# Antibody side chains at the surface of a STAS/SEC14 domain protein

The target is a STAS/SEC14 domain-containing protein from Hymenobacter.

Target sequence: MPIALLSTSEVLDLYHDEENDWLYLDWKGALELANVQEDCQHILTYIGRLGTKKALNDNSHITKISWELVKWVADVYLPATARAGMACVAWVHSQALECRSDVELLLPVADSRPPLLSMFDDVAAAYAWLRSVRLPAAPARR

Starting antibody Fv: VH: QVQLVQSGAELKKPGSSVKVSCKASGYDIEIYATNWVKQAPGQGLEWIGRIYALLGLAHYNQDFKDKATLTVDKSTNTAYMELSSLRSEDTAVYYCARQEHHALDDWGQGTLVTVSS VL: DIQMTQSPSTLSASVGDRVTITCKASENINNRLSWYQQKPGKAPKLLIYGASSLQTGVPSRFSGSGSGTDFTLTISSLQPDDFATYYCGQLFSRPVTFGQGTKVEVK

The predicted pose of the binder on its target:
Amino acid sequence: MPIALLSTSEVLDLYHDEENDWLYLDWKGALELANVQEDCQHILTYIGRLGTKKALNDNSHITKISWELVKWVADVYLPATARAGMACVAWVHSQALECRSDVELLLPVADSRPPLLSMFDDVAAAYAWLRSVRLPAAPARR
Amino acid sequence: QVQLVQSGAELKKPGSSVKVSCKASGYDIEIYATNWVKQAPGQGLEWIGRIYALLGLAHYNQDFKDKATLTVDKSTNTAYMELSSLRSEDTAVYYCARQEHHALDDWGQGTLVTVSS
Amino acid sequence: DIQMTQSPSTLSASVGDRVTITCKASENINNRLSWYQQKPGKAPKLLIYGASSLQTGVPSRFSGSGSGTDFTLTISSLQPDDFATYYCGQLFSRPVTFGQGTKVEVK
Repeated sequence: MPIALLSTSEVLDLYHDEENDWLYLDWKGALELANVQEDCQHILTYIGRLGTKKALNDNSHITKISWELVKWVADVYLPATARAGMACVAWVHSQALECRSDVELLLPVADSRPPLLSMFDDVAAAYAWLRSVRLPAAPARR
Repeated sequence: QVQLVQSGAELKKPGSSVKVSCKASGYDIEIYATNWVKQAPGQGLEWIGRIYALLGLAHYNQDFKDKATLTVDKSTNTAYMELSSLRSEDTAVYYCARQEHHALDDWGQGTLVTVSS
Repeated sequence: DIQMTQSPSTLSASVGDRVTITCKASENINNRLSWYQQKPGKAPKLLIYGASSLQTGVPSRFSGSGSGTDFTLTISSLQPDDFATYYCGQLFSRPVTFGQGTKVEVK
């Protein structure tokens, strides 16, 4: 019972890891911009509603992803997650080399602005890191 | 406690435009999609489009992409729909609705727009 | 576009009757079907989401079933407050589409 399914689509199974209090995102298959954007809105809603500050973004089952989608994720979606309250994301790479290269080029891993993003080759490493992250005290509310 | 309150009825001439407001209370309008639905007199429900404010993204029914424009003002927690080049077939009640659980879970009270020459 | 077809268009019933309304989607929509109640001059009200999940505050006499393309709304024992028009709607695929409505009326 520590993982609860929140939503499912053609390309995403979204879970709440209740024990660790984070979102687990199990992406799969070939991702298209239009379908990813709809699932991204659902993720934003759950971030706001649940108040979770951590996510494990599992791309290991992704087979295809476009440059345009990765750029949209970097420029639009990740900043939106921070505005919804997301503080850190553990990103598990796709096994597909093309997908990995685009992610490494476009995503700002060294950027100190939220969400704090770190990348991993497998879920176990991402899980361990995400558990170890200690979040700072919340700033004054807006 | 979730509530959507829409602006009042409008009487408009053909060719003009109208902007309907939808003020949300009890939740942050930015983190839920806001949908807009048309109901012509004596008819069923027709989806106009929806807006994802945090993503800066609006999707439109093809039948309305040149008719409707959707925006959100986060400072007032209010969604807007503007209808342009009004014609008599635009006479309808227009609803805003919040999206949750892949459904429209809370609706505004509706805004009657009447277009008459 | 996914077409939603409701049956029947109009239904006459008495208080206490079991009422069944069906909705058929032209394509598989998994369980992303919702049911709405609308009374004259009022906004629609969500009754059922996810084909079978009861919305908060909705009486337990309402239930939904089905998946894929064939869906059913059931009112187990019709009450005076239940005379209204009922719509199904799908948010599986754009554009969002609704059934044409089922009017449940006295007698």

All structures and effects on binding described here are computed, not measured.

## The heavy-chain loops CDR-H2 and CDR-H1

The first step, H:Leu55→Tyr, is predicted to diminish binding. (H: and L: mark the antibody's heavy and light chains, target residues have no prefix, and each chain is numbered sequentially.) This CDR-H2 leucine nestles against Gln41, Leu44, Trp72 and Tyr77, a largely hydrophobic patch on the target's helices. The tyrosine variant cannot be placed reliably, perhaps because its larger, polar-tipped ring does not fit. The starting design remains the baseline, the best design so far, on which the next replacement is made.

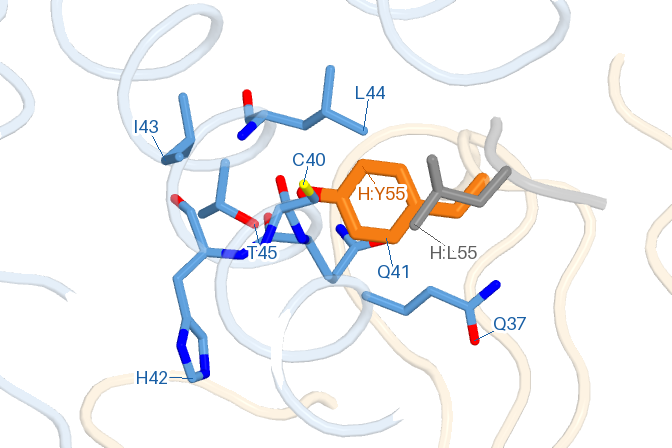
H:Leu55→Tyr overlaid on the baseline pose, with the old side chain gray, the new one orange and target residues, including Gln41 and Leu44, blue. Throughout, dashed lines are the polar contacts of just the one model drawn; the text goes by what most predictions agree on, which may be fewer bonds.

With H:Ile31→Leu, in CDR-H1, predicted affinity increases. Both residues hydrogen-bond through their backbone to Gln41 and Thr45 and rest against Gly48, but leucine also reaches Arg141. Moving the branch point outward seems to add contact while preserving the backbone's position. H:Leu31 joins the baseline.

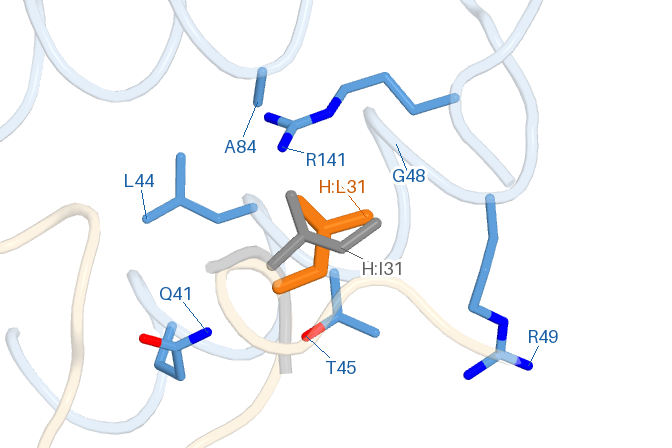
H:Ile31→Leu beside Gln41, Thr45, Gly48 and Arg141.

H:Tyr27→Lys + H:Asp28→Ser is expected to hurt badly and is dropped. In the baseline, H:Tyr27 only grazes Arg142, while H:Asp28 forms a salt bridge with Arg141 and a backbone-to-backbone hydrogen bond with Arg142. The variant's placement is uncertain. Removing an acid and adding a base near these arginines is plausibly unfavorable, though neither replacement can be blamed individually.

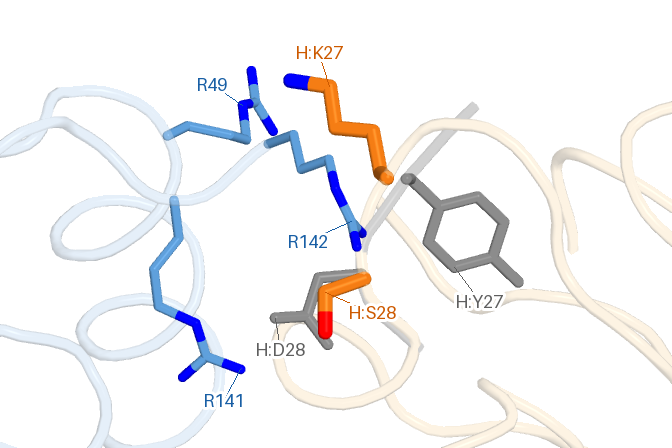
H:Tyr27→Lys + H:Asp28→Ser overlaid on the baseline pose near Arg49, Arg141 and Arg142.

## The light-chain edge

Predicted affinity is lower with L:Asn30→Glu, so asparagine stays. This CDR-L1 residue lightly touches Glu10, whereas glutamate holds no lasting contact, possibly because the acids repel. Farther away, H:Tyr32 loses its hydrogen bond to Arg49 and H:Leu54 gains contact with Leu44, so the effect may not be purely local.

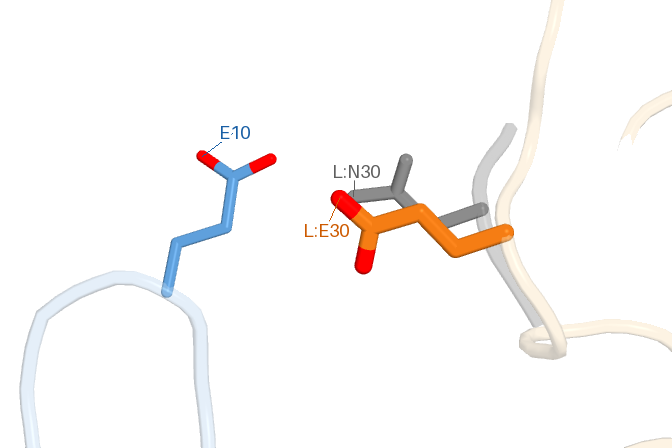
L:Asn30→Glu next to Glu10.

## Along the target's helices

The modelled interface deteriorates sharply with H:Tyr32→Trp + H:Leu57→Ser, and neither is kept. H:Tyr32 in CDR-H1 lies against Thr45 and hydrogen-bonds to Arg49, while H:Leu57 in CDR-H2 leans on Gln37. No dependable pose emerges for the variant. Tryptophan is bulkier than tyrosine and lacks its hydroxyl, and serine offers little packing surface; either could matter.

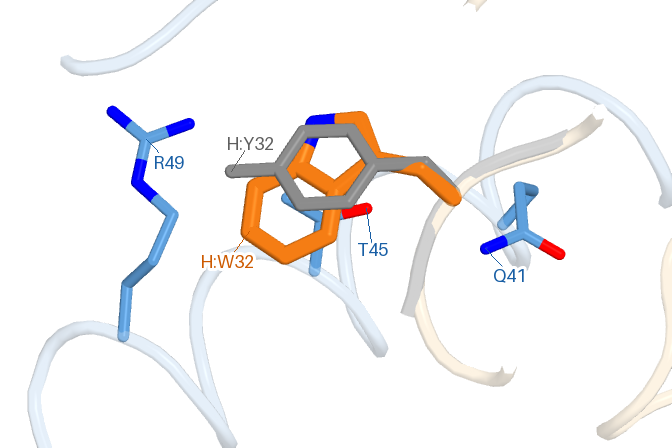
H:Tyr32→Trp overlaid on the baseline pose near Gln41, Thr45 and Arg49.

H:Leu54→Ala, in CDR-H2, is predicted to diminish binding. Leucine presses against Arg83 and Ala84, whereas alanine offers only a backbone hydrogen bond to Arg83. CDR-H1 loosens too, losing the H:Asp28 backbone bond to Arg142, the H:Glu30 salt bridge to Arg141 and the H:Leu31 contact with Arg141. Leucine, which stays, may therefore help seat the neighboring loop.

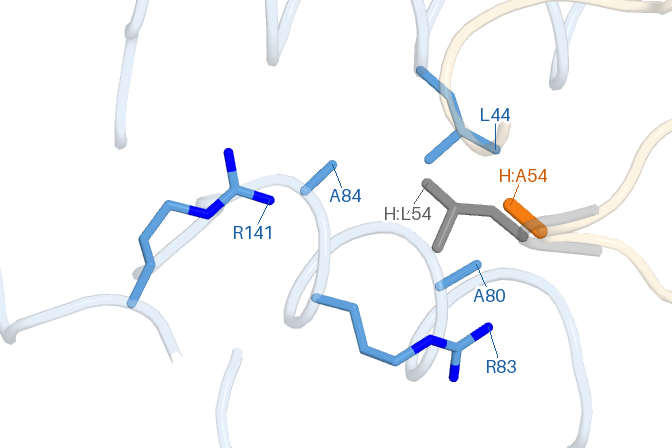
H:Leu54→Ala among Leu44, Ala80, Arg83 and Ala84.

With H:Glu30→Arg, predicted affinity decreases steeply. This CDR-H1 glutamate forms salt bridges with Arg83 and Arg141. The variant's geometry is unresolved, but reversing the charge would probably turn attraction into repulsion. Glutamate is retained.

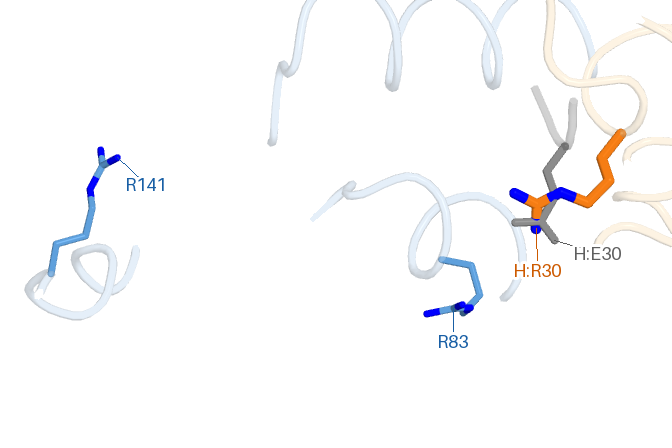
H:Glu30→Arg with Arg83 and Arg141.

H:His102→Arg, in CDR-H3, is predicted to boost binding. Arginine preserves histidine's contact with His42 and adds a salt bridge to Asp39, suggesting that a long, positive side chain suits this acidic stretch. Contacts also shift at Arg83, which gains a hydrogen bond with the H:Leu54 backbone, loses its salt bridge with H:Glu30 and no longer sits near the like-charged H:Lys74. H:Arg102 is carried forward.

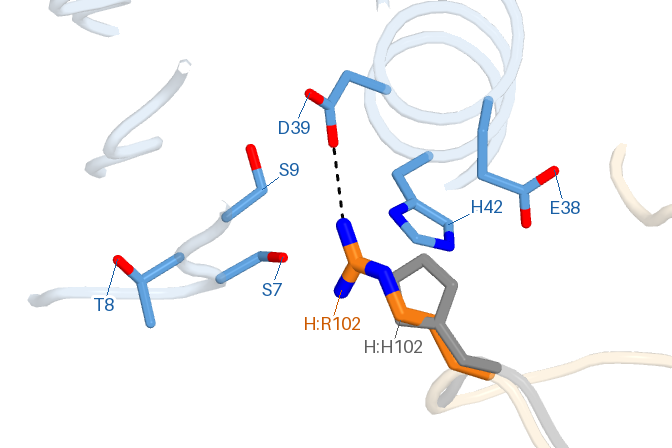
H:His102→Arg near Glu38, Asp39 and His42.

Predicted affinity is far lower with H:Leu54→Tyr, which is discarded. The baseline leucine fits against Leu44, Arg83 and Ala84, with its backbone bonded to Arg83; the tyrosine variant has no trustworthy placement. Together with the alanine result, this suggests a site suited to a medium-sized aliphatic side chain.

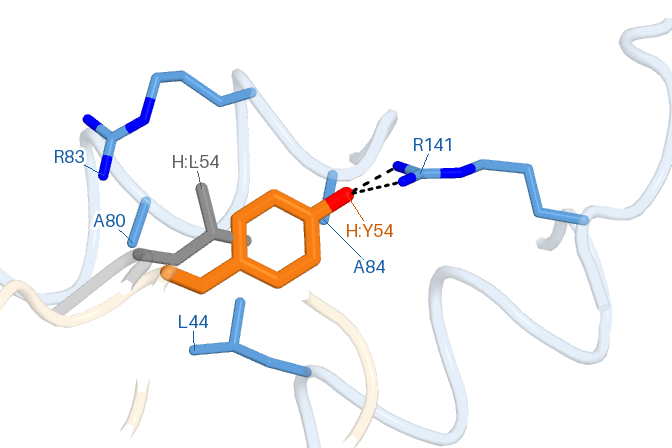
H:Leu54→Tyr among Leu44, Ala80, Arg83 and Ala84.

H:Tyr52→Leu, also in CDR-H2, is expected to hurt greatly. Leucine still meets Gln41 but cannot supply tyrosine's hydrogen bond to Glu38, and H:Leu54 loses its packing against Arg83. A new hydrogen bond from H:His59 to Gln37 and a salt bridge from H:Arg102 to Glu38 apparently fail to compensate. Tyrosine stays.

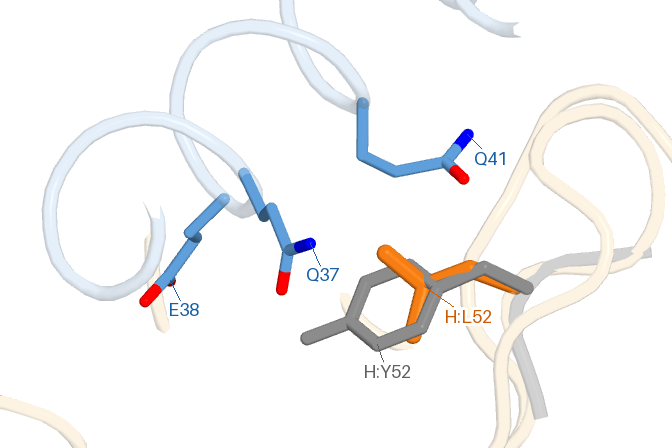
H:Tyr52→Leu facing Gln37, Glu38 and Gln41.

With H:Leu31→Glu + H:Glu100→His, the modelled interface deteriorates severely, so the baseline stands. The pair puts a charge where leucine lies against Gly48 and Arg141, and removes the CDR-H3 acid that pairs with Arg49. The variant cannot be positioned with confidence, and this step does not separate the two effects.

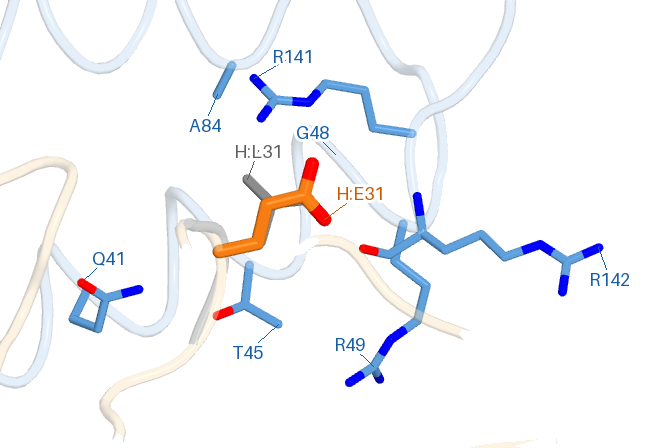
H:Leu31→Glu overlaid on the baseline pose near Thr45, Gly48 and Arg141.

H:Tyr32→Thr is predicted to diminish binding strongly and is not adopted. How the variant sits is unclear, but threonine is probably too short to cover Thr45 and reach Arg49 as tyrosine does. Having a hydroxyl appears insufficient without the ring that positions it.

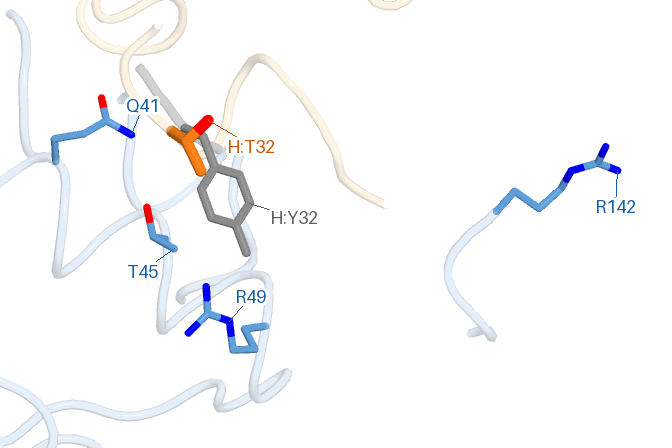
H:Tyr32→Thr beside Gln41, Thr45 and Arg49.

## Around Gln41 and His42

Predicted affinity increases greatly with H:Ala33→Gly + H:His101→Gly, and both enter the baseline. Position H:33 in CDR-H1 only brushes Gln41, before and after. In CDR-H3, H:His101 has no persistent contact, and glycine just skims His42.

More happens elsewhere. H:Tyr52 gains packing against Glu38, H:Leu54 reaches Ala80, and H:Arg102 shifts from His42 to Glu38, while H:Gln99 loses its hydrogen bond to Glu38. Smaller, more flexible residues may let their neighbors settle closer, but the glycines' own contacts do not explain the gain, and neither can take sole credit.

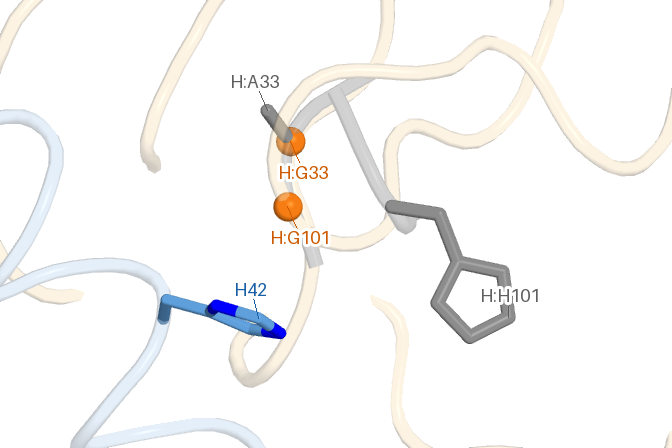
H:Ala33→Gly + H:His101→Gly, shown with His42.

H:Leu57→Ile + H:Gly101→Glu leaves predicted affinity about the same and is not carried forward. Isoleucine maintains the contact with Gln37. Glutamate hydrogen-bonds to Ser7 and Tyr46, bonds through its backbone to His42, and lies against His42 and Tyr46. Among other gains and losses, H:Leu55 picks up Cys40, while H:Tyr32 loses its bond to Arg49 and H:Leu54 leaves Ala84. Such losses, or the cost of stripping water from a charge, may offset the new bonds.

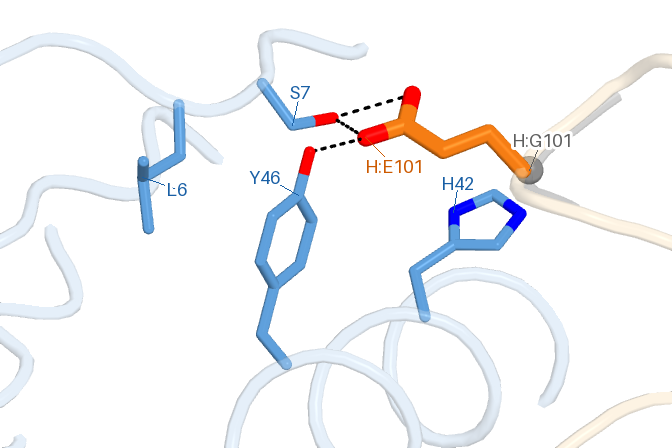
H:Gly101→Glu with Leu6, Ser7, His42 and Tyr46.

With H:Leu57→Ile alone, predicted affinity is again essentially unchanged, and leucine stays. Either isomer rests on Gln37, and added hydrogen bonds from H:Glu100 to His42 and from L:Arg32 to the Thr8 backbone bring no evident benefit. By inference, H:Glu101 in the previous step is also roughly neutral, despite its contacts.

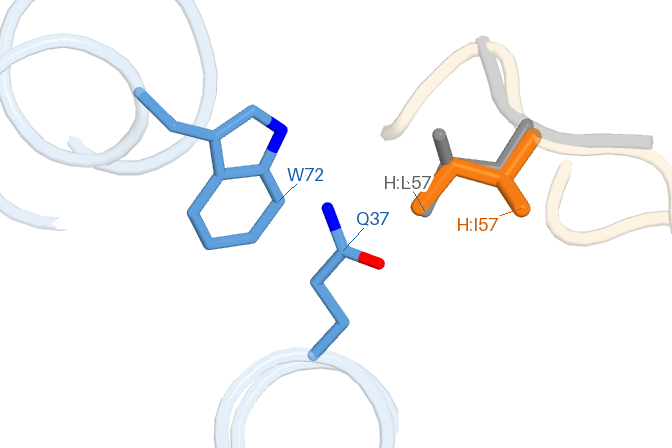
H:Leu57→Ile near Gln37 and Trp72.

H:Leu31→Glu, now on its own, is expected to hurt severely and is set aside. Leucine here contacts Gly48, Ala84 and Arg141, while the variant lacks a reliable pose. Although an arginine is nearby, the surface at Gly48 and Ala84 probably favors a nonpolar partner. This replacement could account for the earlier paired result, leaving the effect of H:Glu100→His unknown.

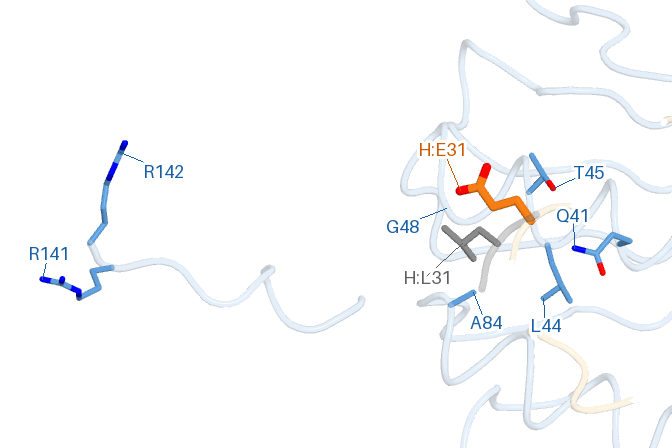
H:Leu31→Glu beside Gly48, Ala84 and Arg141.

## The CDR-L3 loop

L:Arg94→Leu makes little difference to predicted affinity, and the baseline is retained. Neither residue engages the target consistently, which may explain why the charge is dispensable. H:Leu54 loses contact with Ala84 at no apparent cost.

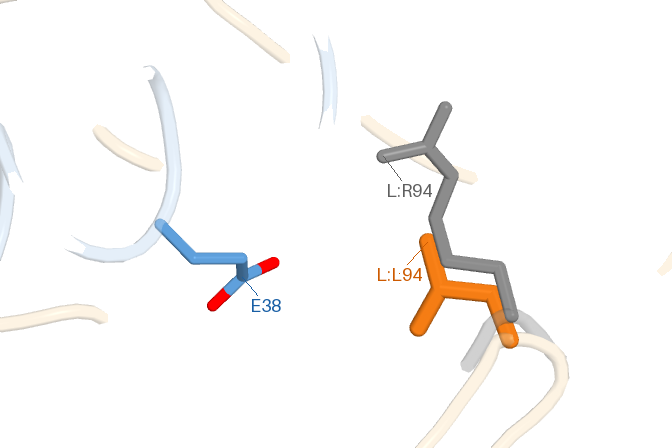
L:Arg94→Leu, shown with Glu38.

## The whole interface

The best design overall carries H:Ile31→Leu + H:Ala33→Gly + H:His101→Gly + H:His102→Arg. Its predicted affinity is far higher than the starting design's, and its interface is modelled with confidence.

Final antibody Fv: VH: QVQLVQSGAELKKPGSSVKVSCKASGYDIELYGTNWVKQAPGQGLEWIGRIYALLGLAHYNQDFKDKATLTVDKSTNTAYMELSSLRSEDTAVYYCARQEGRALDDWGQGTLVTVSS VL: DIQMTQSPSTLSASVGDRVTITCKASENINNRLSWYQQKPGKAPKLLIYGASSLQTGVPSRFSGSGSGTDFTLTISSLQPDDFATYYCGQLFSRPVTFGQGTKVEVK

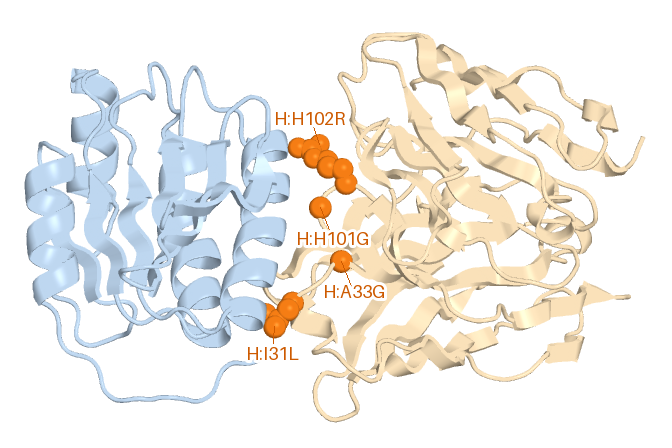
The final complex, with the target pale blue, the antibody pale orange and the side chains that differ from the start as orange spheres.

The predictions favor an interface carried by the heavy chain. Leucines suit H:31, against Gly48 and Ala84, and H:54 and H:55, around Leu44. Tyrosines suit H:32 and H:52, where they combine packing with hydrogen bonds to Arg49 and Glu38, respectively.

The favored charges depend on the region. Acids at H:28 and H:30 face Arg141, and H:Glu100 pairs with Arg49, though only H:30 is tested alone. On the acidic side, H:Arg50 forms a salt bridge with Glu38, and arginine is preferred to histidine at H:102, where it ends up resting against Glu38. Glycines at H:33 and H:101 are favored as a pair, while glutamate at H:101, isoleucine at H:57 and leucine at L:94 appear tolerated.

The predictions argue against tyrosine at H:54 or H:55, smaller side chains at H:32, H:52 or H:54, a positive charge at H:30, and glutamate at H:31 or L:30.